The starting design was a nanobody set against a CARD domain-containing protein from Mastacembelus armatus. Every structure and binding outcome here was predicted by computation, and none was measured at the bench.

Target sequence: MYVFLILTDQTSWAQFVQDVSEQVLNQLLDSLLQQGVINQEEMESARAETRADRARAVIDTVRRKGTEASSVLIDSLCQLDPHVFQNLGPDVK

Starting nanobody: QVQLVESGGGLVQAGGTLKLSCAASGSTSGILSMAWYRQAPGKQRELVASITFLGSTNYADSVKGRFTISKDNAENTLYLRMNSLKPEDTAVYYCKALAVEDSLHYNYWGQGTQVTVSS

In silico complex, binder last:
Amino acid sequence: MYVFLILTDQTSWAQFVQDVSEQVLNQLLDSLLQQGVINQEEMESARAETRADRARAVIDTVRRKGTEASSVLIDSLCQLDPHVFQNLGPDVK
Amino acid sequence: QVQLVESGGGLVQAGGTLKLSCAASGSTSGILSMAWYRQAPGKQRELVASITFLGSTNYADSVKGRFTISKDNAENTLYLRMNSLKPEDTAVYYCKALAVEDSLHYNYWGQGTQVTVSS
């Protein structure tokens, strides 16, 4: 059984911050709002940031909200941008 | 650490079916997603299908409707059922796991299994 915990820190998301597009970030915010993970104020605050800071805000907000929120982010990213999702970390030989 | 061992590859005629398996062992509790990739000679490795721990799936356009990814959480095993196989599906198929270890993301890869589809 796979188990996802909120054990990641911000630096684990460096590749996401580098690679994710503004379009995907906005789609992520919409999905998180629709699913109740974030509220309207949080979505508007994140959208006010530049692309890289918006990506960091998404990660920080979701990490603070716990495991269920983090699971929704992971699932949403996988659907919206499978390539970015599959490259979140380095390859281990 | 996560170890991945693929099996189920082989030679099959076009139109045939194969089922690939990928057994995961080791520190499997942190696995977020598993995927099948393939690499034909002289080409870049490409994503074939992926599945998250919540069960959401994605497929490459070239395999939609023909391939099905699934997992057995009790056995820590990933599957790829490949129907209506075509010669262009010939490749080495690799299993990949995206996992969290010590609060960091890592990708673990298997050694690959050869699939050859004859006309």

Numbering runs sequentially along each chain, not by an antibody scheme. The nanobody's CDR2 lay along the target helix bearing S71, D75, C78 and Q79, while S33 of CDR1 rested on target F85. CDR3 reached from target T8, S12 and W13 across to the stretch from F85 to V92, and framework W109 met target D91. Each mutant carried swaps in the nanobody and was compared with the working design, the best one up to then.

## Mutant 1

L54R, in CDR2, gave a predicted gain. Leucine had leaned on target S71 and D75. Arginine kept those contacts and formed salt bridges with target E68 and D75, so a positive charge probably suited this acidic helix face. This became the working design.

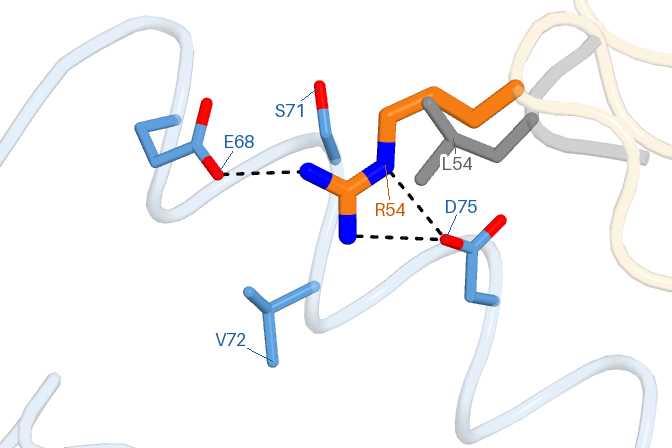
L54R beside target E68, S71 and D75, with the old side chain gray, the new one orange and target residues blue. Dashes in these pictures mark polar contacts in a single prediction; the discussion ignores those that don't recur across predictions.

## Mutant 2

S29Y, in CDR1, left the prediction essentially unchanged. Serine had only grazed target Y2 and V3, and the larger tyrosine merely brushed Y2. The swap was not kept.

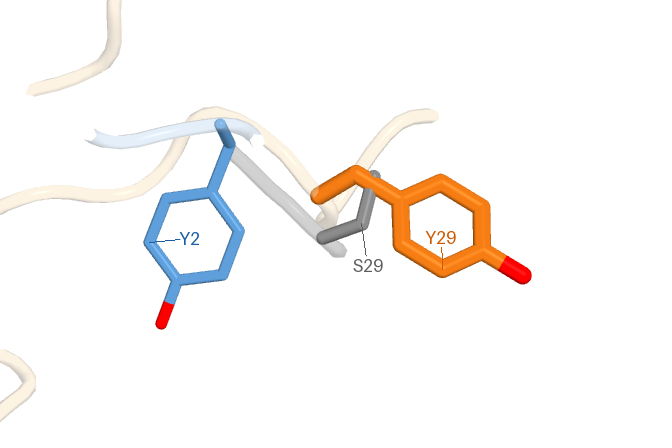
S29Y near target Y2.

## Mutant 3

S103P+L104E, in CDR3, brought a large predicted loss and was dropped. Both original residues had lightly touched target D9 and S12. The mutant could not be placed reliably, so contacts offered no explanation. Proline may have constrained the loop, or glutamate may have been repelled by target D9.

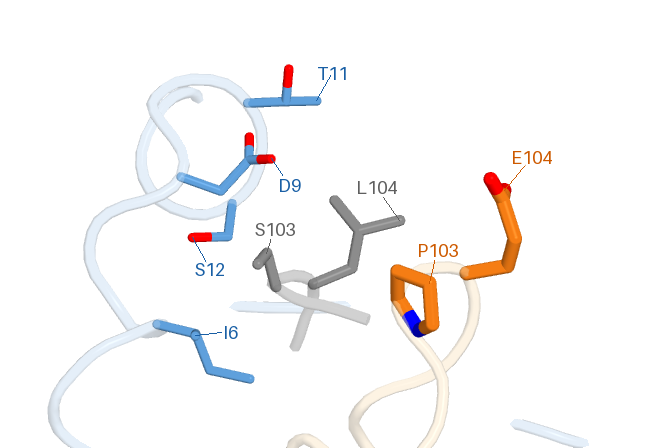
S103P+L104E laid onto the earlier design's pose, near target I6, D9, T11 and S12.

## Mutant 4

L104R+H105F, in CDR3, was computed to be favorable. Phenylalanine gave up histidine's hydrogen bonds to target S12 but stayed against S12, W13 and L88, while the arginine only skimmed S12. A nonpolar ring plausibly suited the tryptophan and leucine, though neither swap was tested alone. Both entered the working design.

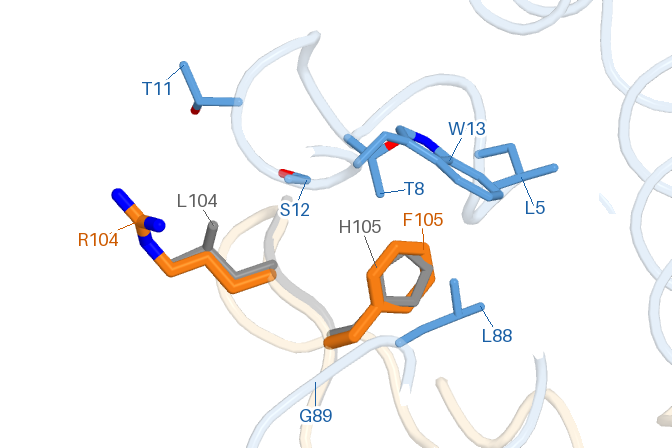
L104R+H105F with target S12, W13 and L88.

## Mutant 5

L98F, in CDR3, produced a predicted loss. Either side chain sat on target F85 and L88, but binder K96 lost its hydrogen bond to the backbone of target Q86. The bulkier ring may have displaced its neighbors, and leucine stayed.

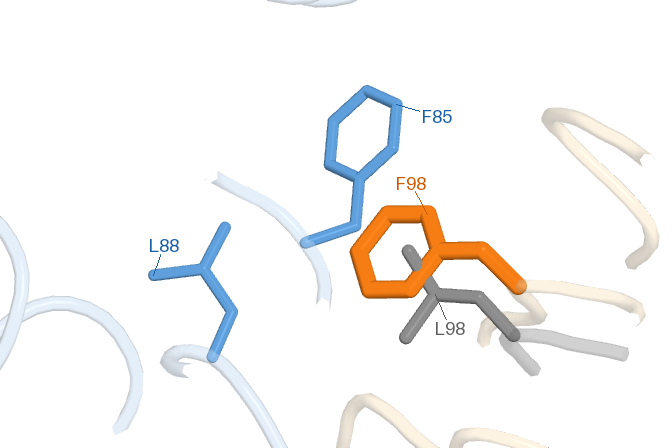
L98F against target F85 and L88.

## Mutant 6

L98F+S103D, in CDR3, was computed to be unfavorable and was set aside. The ring again met target F85 and L88. Aspartate kept the backbone hydrogen bond to target S12 but lacked serine's bond to the backbone of target L7. Since L98F was unfavorable alone, aspartate's share was unclear.

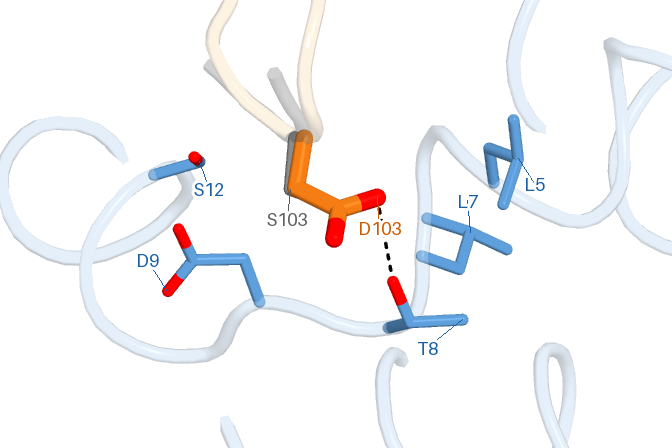
S103D near target L7, D9 and S12.

## Mutant 7

R54L+R104E came out as a predicted loss. Leucine in CDR2 removed the salt bridges to target E68 and D75, and glutamate in CDR3 put a negative charge near target D9. Either could have hurt on these acidic patches, and both arginines remained.

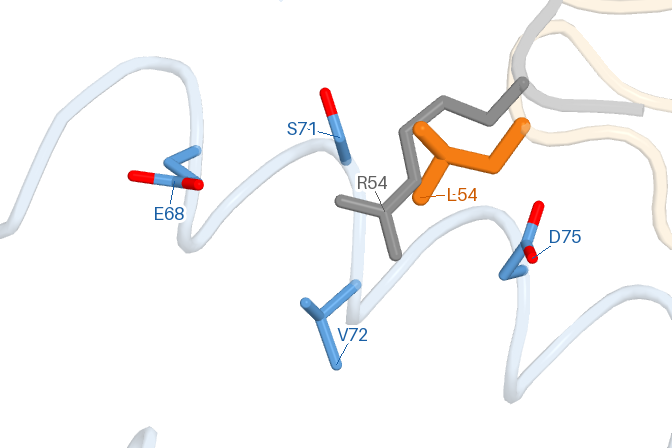
R54L beside target E68, S71 and D75.

## Mutant 8

Y108R, in CDR3, was computed to be neutral. Arginine lay against target V92 as tyrosine had, and added a hydrogen bond to the backbone of target K93. The ring seemed dispensable, but the working design stood.

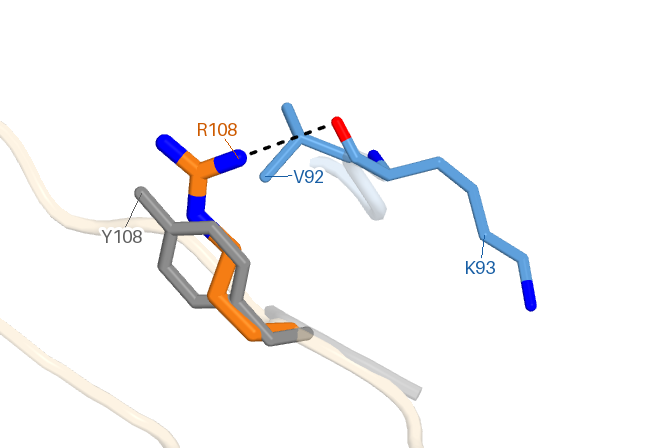
Y108R with target V92 and K93.

## Mutant 9

S33L+S56R made no clear predicted difference and was not adopted. In CDR1, leucine reached target C78 as well as F85. In CDR2, arginine lay along target D75, C78 and Q79 without serine's hydrogen bond to Q79. Binder K96 also lost its bonds to target Q86, perhaps offsetting the added packing.

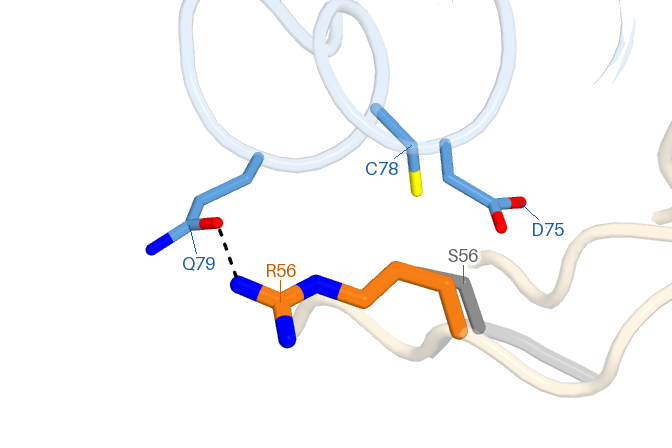
S56R along target D75, C78 and Q79.

## Mutant 10

With S33G+S103T, the prediction held level. Glycine in CDR1 gave up the contact with target F85. Threonine in CDR3 touched target L7 instead of hydrogen bonding to its backbone, and kept the bond to target S12. Neither swap was carried forward.

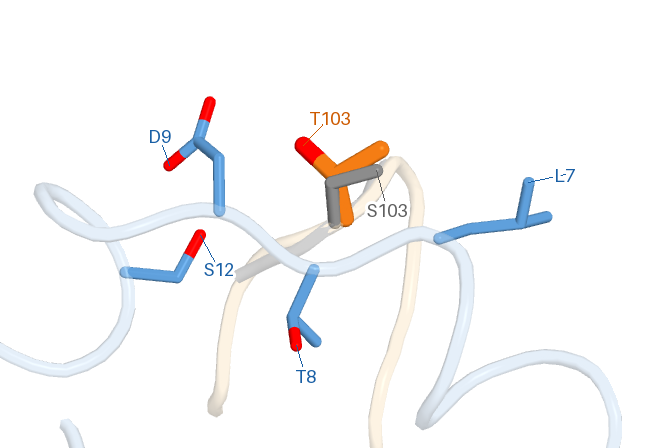
S103T near target L7, T8, D9 and S12.

## Mutant 11

S56R alone yielded neither a predicted gain nor a loss. Arginine still touched target D75, but the hydrogen bonds from binder positions 56 and 57 to target Q79 disappeared, suggesting they were not essential. Serine was retained.

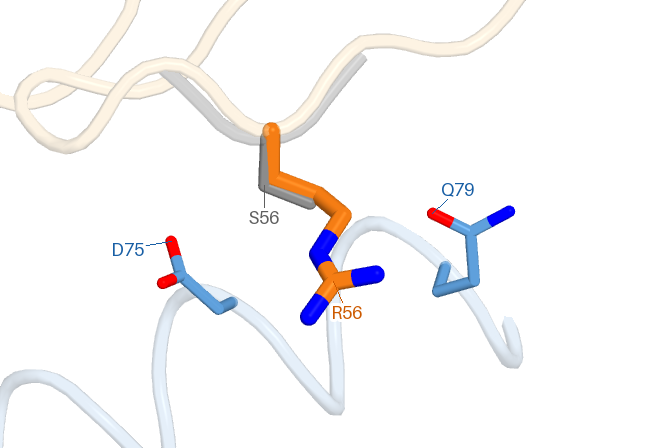
S56R beside target D75 and Q79.

## Mutant 12

F105Y+Y106E, in CDR3, led to a predicted loss and was discarded. The new tyrosine stayed on target W13 and L88, hydrogen bonded to W13 and traded target S12 for T8. Glutamate kept target V92 but lost P90. Added polarity at either largely nonpolar site could have been responsible.

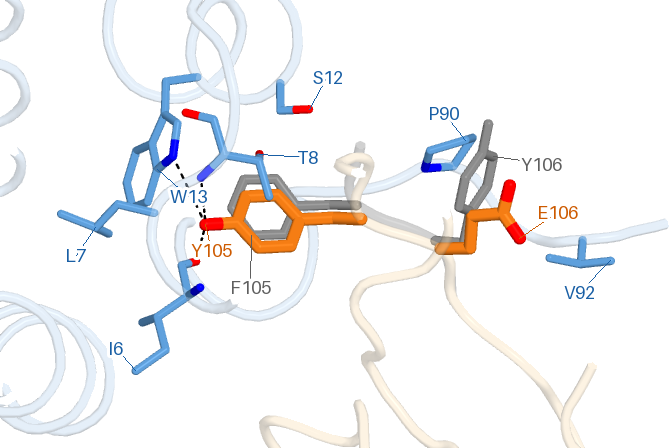
F105Y+Y106E with target T8, W13, P90 and V92.

## Mutant 13

T52V+N58T, in CDR2, delivered a predicted gain. Valine gave up a hydrogen bond to target D75, kept C78 and reached F85. The new threonine met target C78 and Q79, where asparagine had met P82. Elsewhere, binder S29 gained contact with target F4, and binder L32 and F53 with target Y2. Better nonpolar packing was a plausible cause, with neither swap isolated. The pair joined the working design.

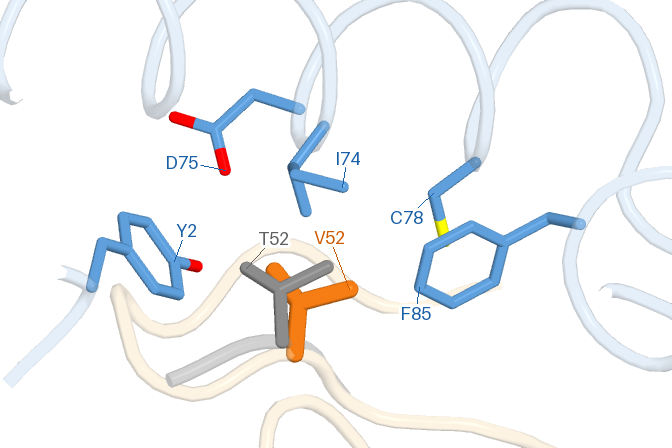
T52V among target Y2, I74, D75, C78 and F85.

## Mutant 14

L32G+F53S was computed to be strongly unfavorable. The CDR1 leucine had covered target Y2 and L5, and the CDR2 phenylalanine M1 and Y2. Their small replacements scarcely reached the target's N-terminal segment, probably leaving its nonpolar surface exposed. The pair was rejected.

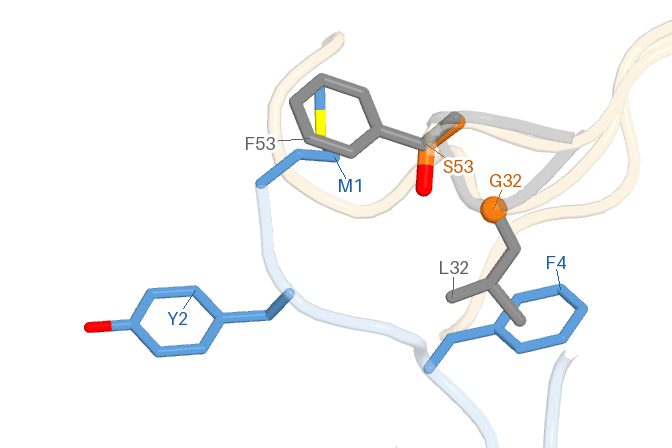
L32G+F53S near target M1, Y2 and F4, with the old binder laid onto the new pose.

## Mutant 15

G30D+N107H caused a large predicted loss and was not kept. In CDR1, glycine had grazed target F4, and aspartate found no steady partner. In CDR3, asparagine had hydrogen bonded to the target backbone at Q86 and G89 and paired its main chain with P90 and V92. Histidine bonded to the backbone at target Q86 and L88 and touched N87, but lost the pairing. That seemed the likelier cause, although the swaps were not separated.

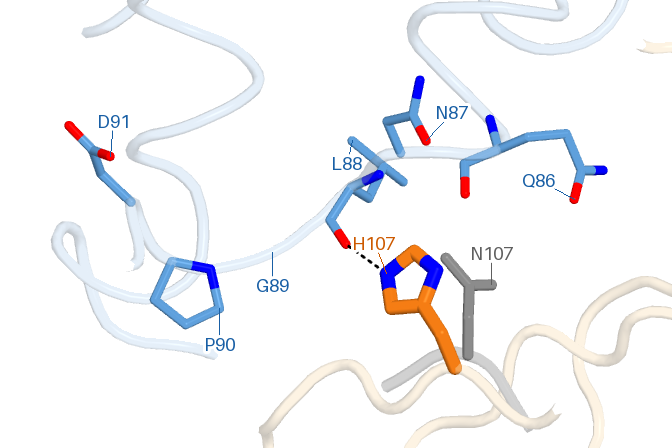
N107H along target Q86 to D91.

## Mutant 16

S33V, in CDR1, resulted in a large predicted loss, so serine stayed. Valine touched target F85 as serine had, but binder V52 lost F85 and binder R54 lost target Y2. Leucine and glycine had been tolerated here in paired swaps, so size alone was a poor explanation. A beta-branched side chain may have crowded the since-added V52, but the contacts did not fully explain so large a loss.

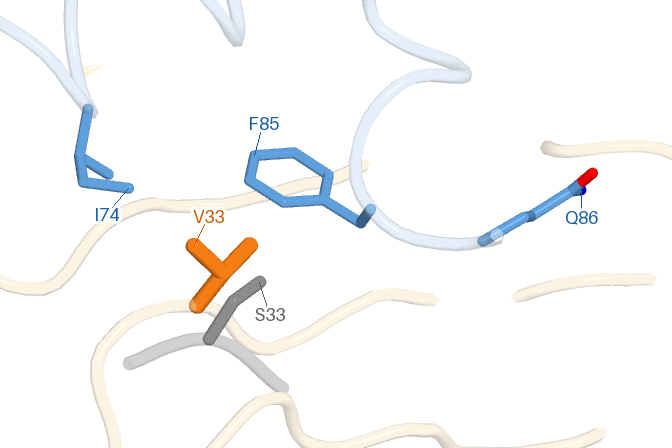
S33V near target I74, F85 and Q86.

## Mutant 17

T57M+F105L was computed to be unfavorable and was dropped. Methionine in CDR2 preserved the backbone hydrogen bond to target Q79. Leucine in CDR3 kept target S12 and L88 and reached I6, but lost L5 and W13. The missing ring may have mattered, though methionine could not be ruled out.

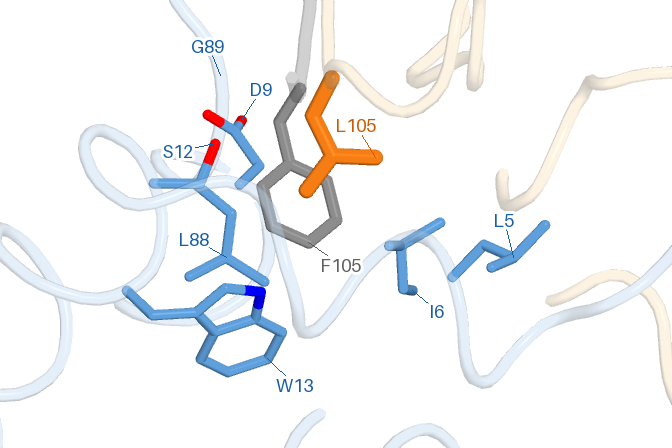
F105L among target L5, I6, S12, W13 and L88.

## The final design

The best design carried T52V+L54R+N58T+L104R+H105F. It showed a large predicted gain over the start, with a confidently modelled interface.

Final nanobody: QVQLVESGGGLVQAGGTLKLSCAASGSTSGILSMAWYRQAPGKQRELVASIVFRGSTTYADSVKGRFTISKDNAENTLYLRMNSLKPEDTAVYYCKALAVEDSRFYNYWGQGTQVTVSS

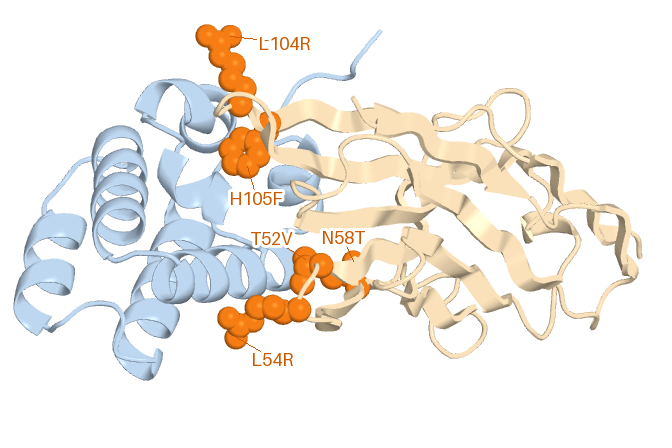
The final complex, with the target pale blue, the binder pale orange and side chains that differ from the start as orange spheres.

## What the predictions favored

In CDR2, the predictions favored arginine at binder position 54, facing target E68 and D75, and the V52 and T58 pair around target C78. They preferred large nonpolar residues at binder 32 and 53, tested together, over the target's N-terminus. In CDR3, they favored leucine at 98 on target F85 and L88. On the evidence of paired swaps, they also favored phenylalanine at 105 against target W13, tyrosine at 106 over target P90, and asparagine at 107 bonded to the target backbone.

The predictions argued against valine at binder 33 alongside V52, phenylalanine at 98, and combinations placing proline at 103 or glutamate at 104 or 106. The swaps tried at binder 29, 56 and 108 brought no predicted benefit, even when they added a contact.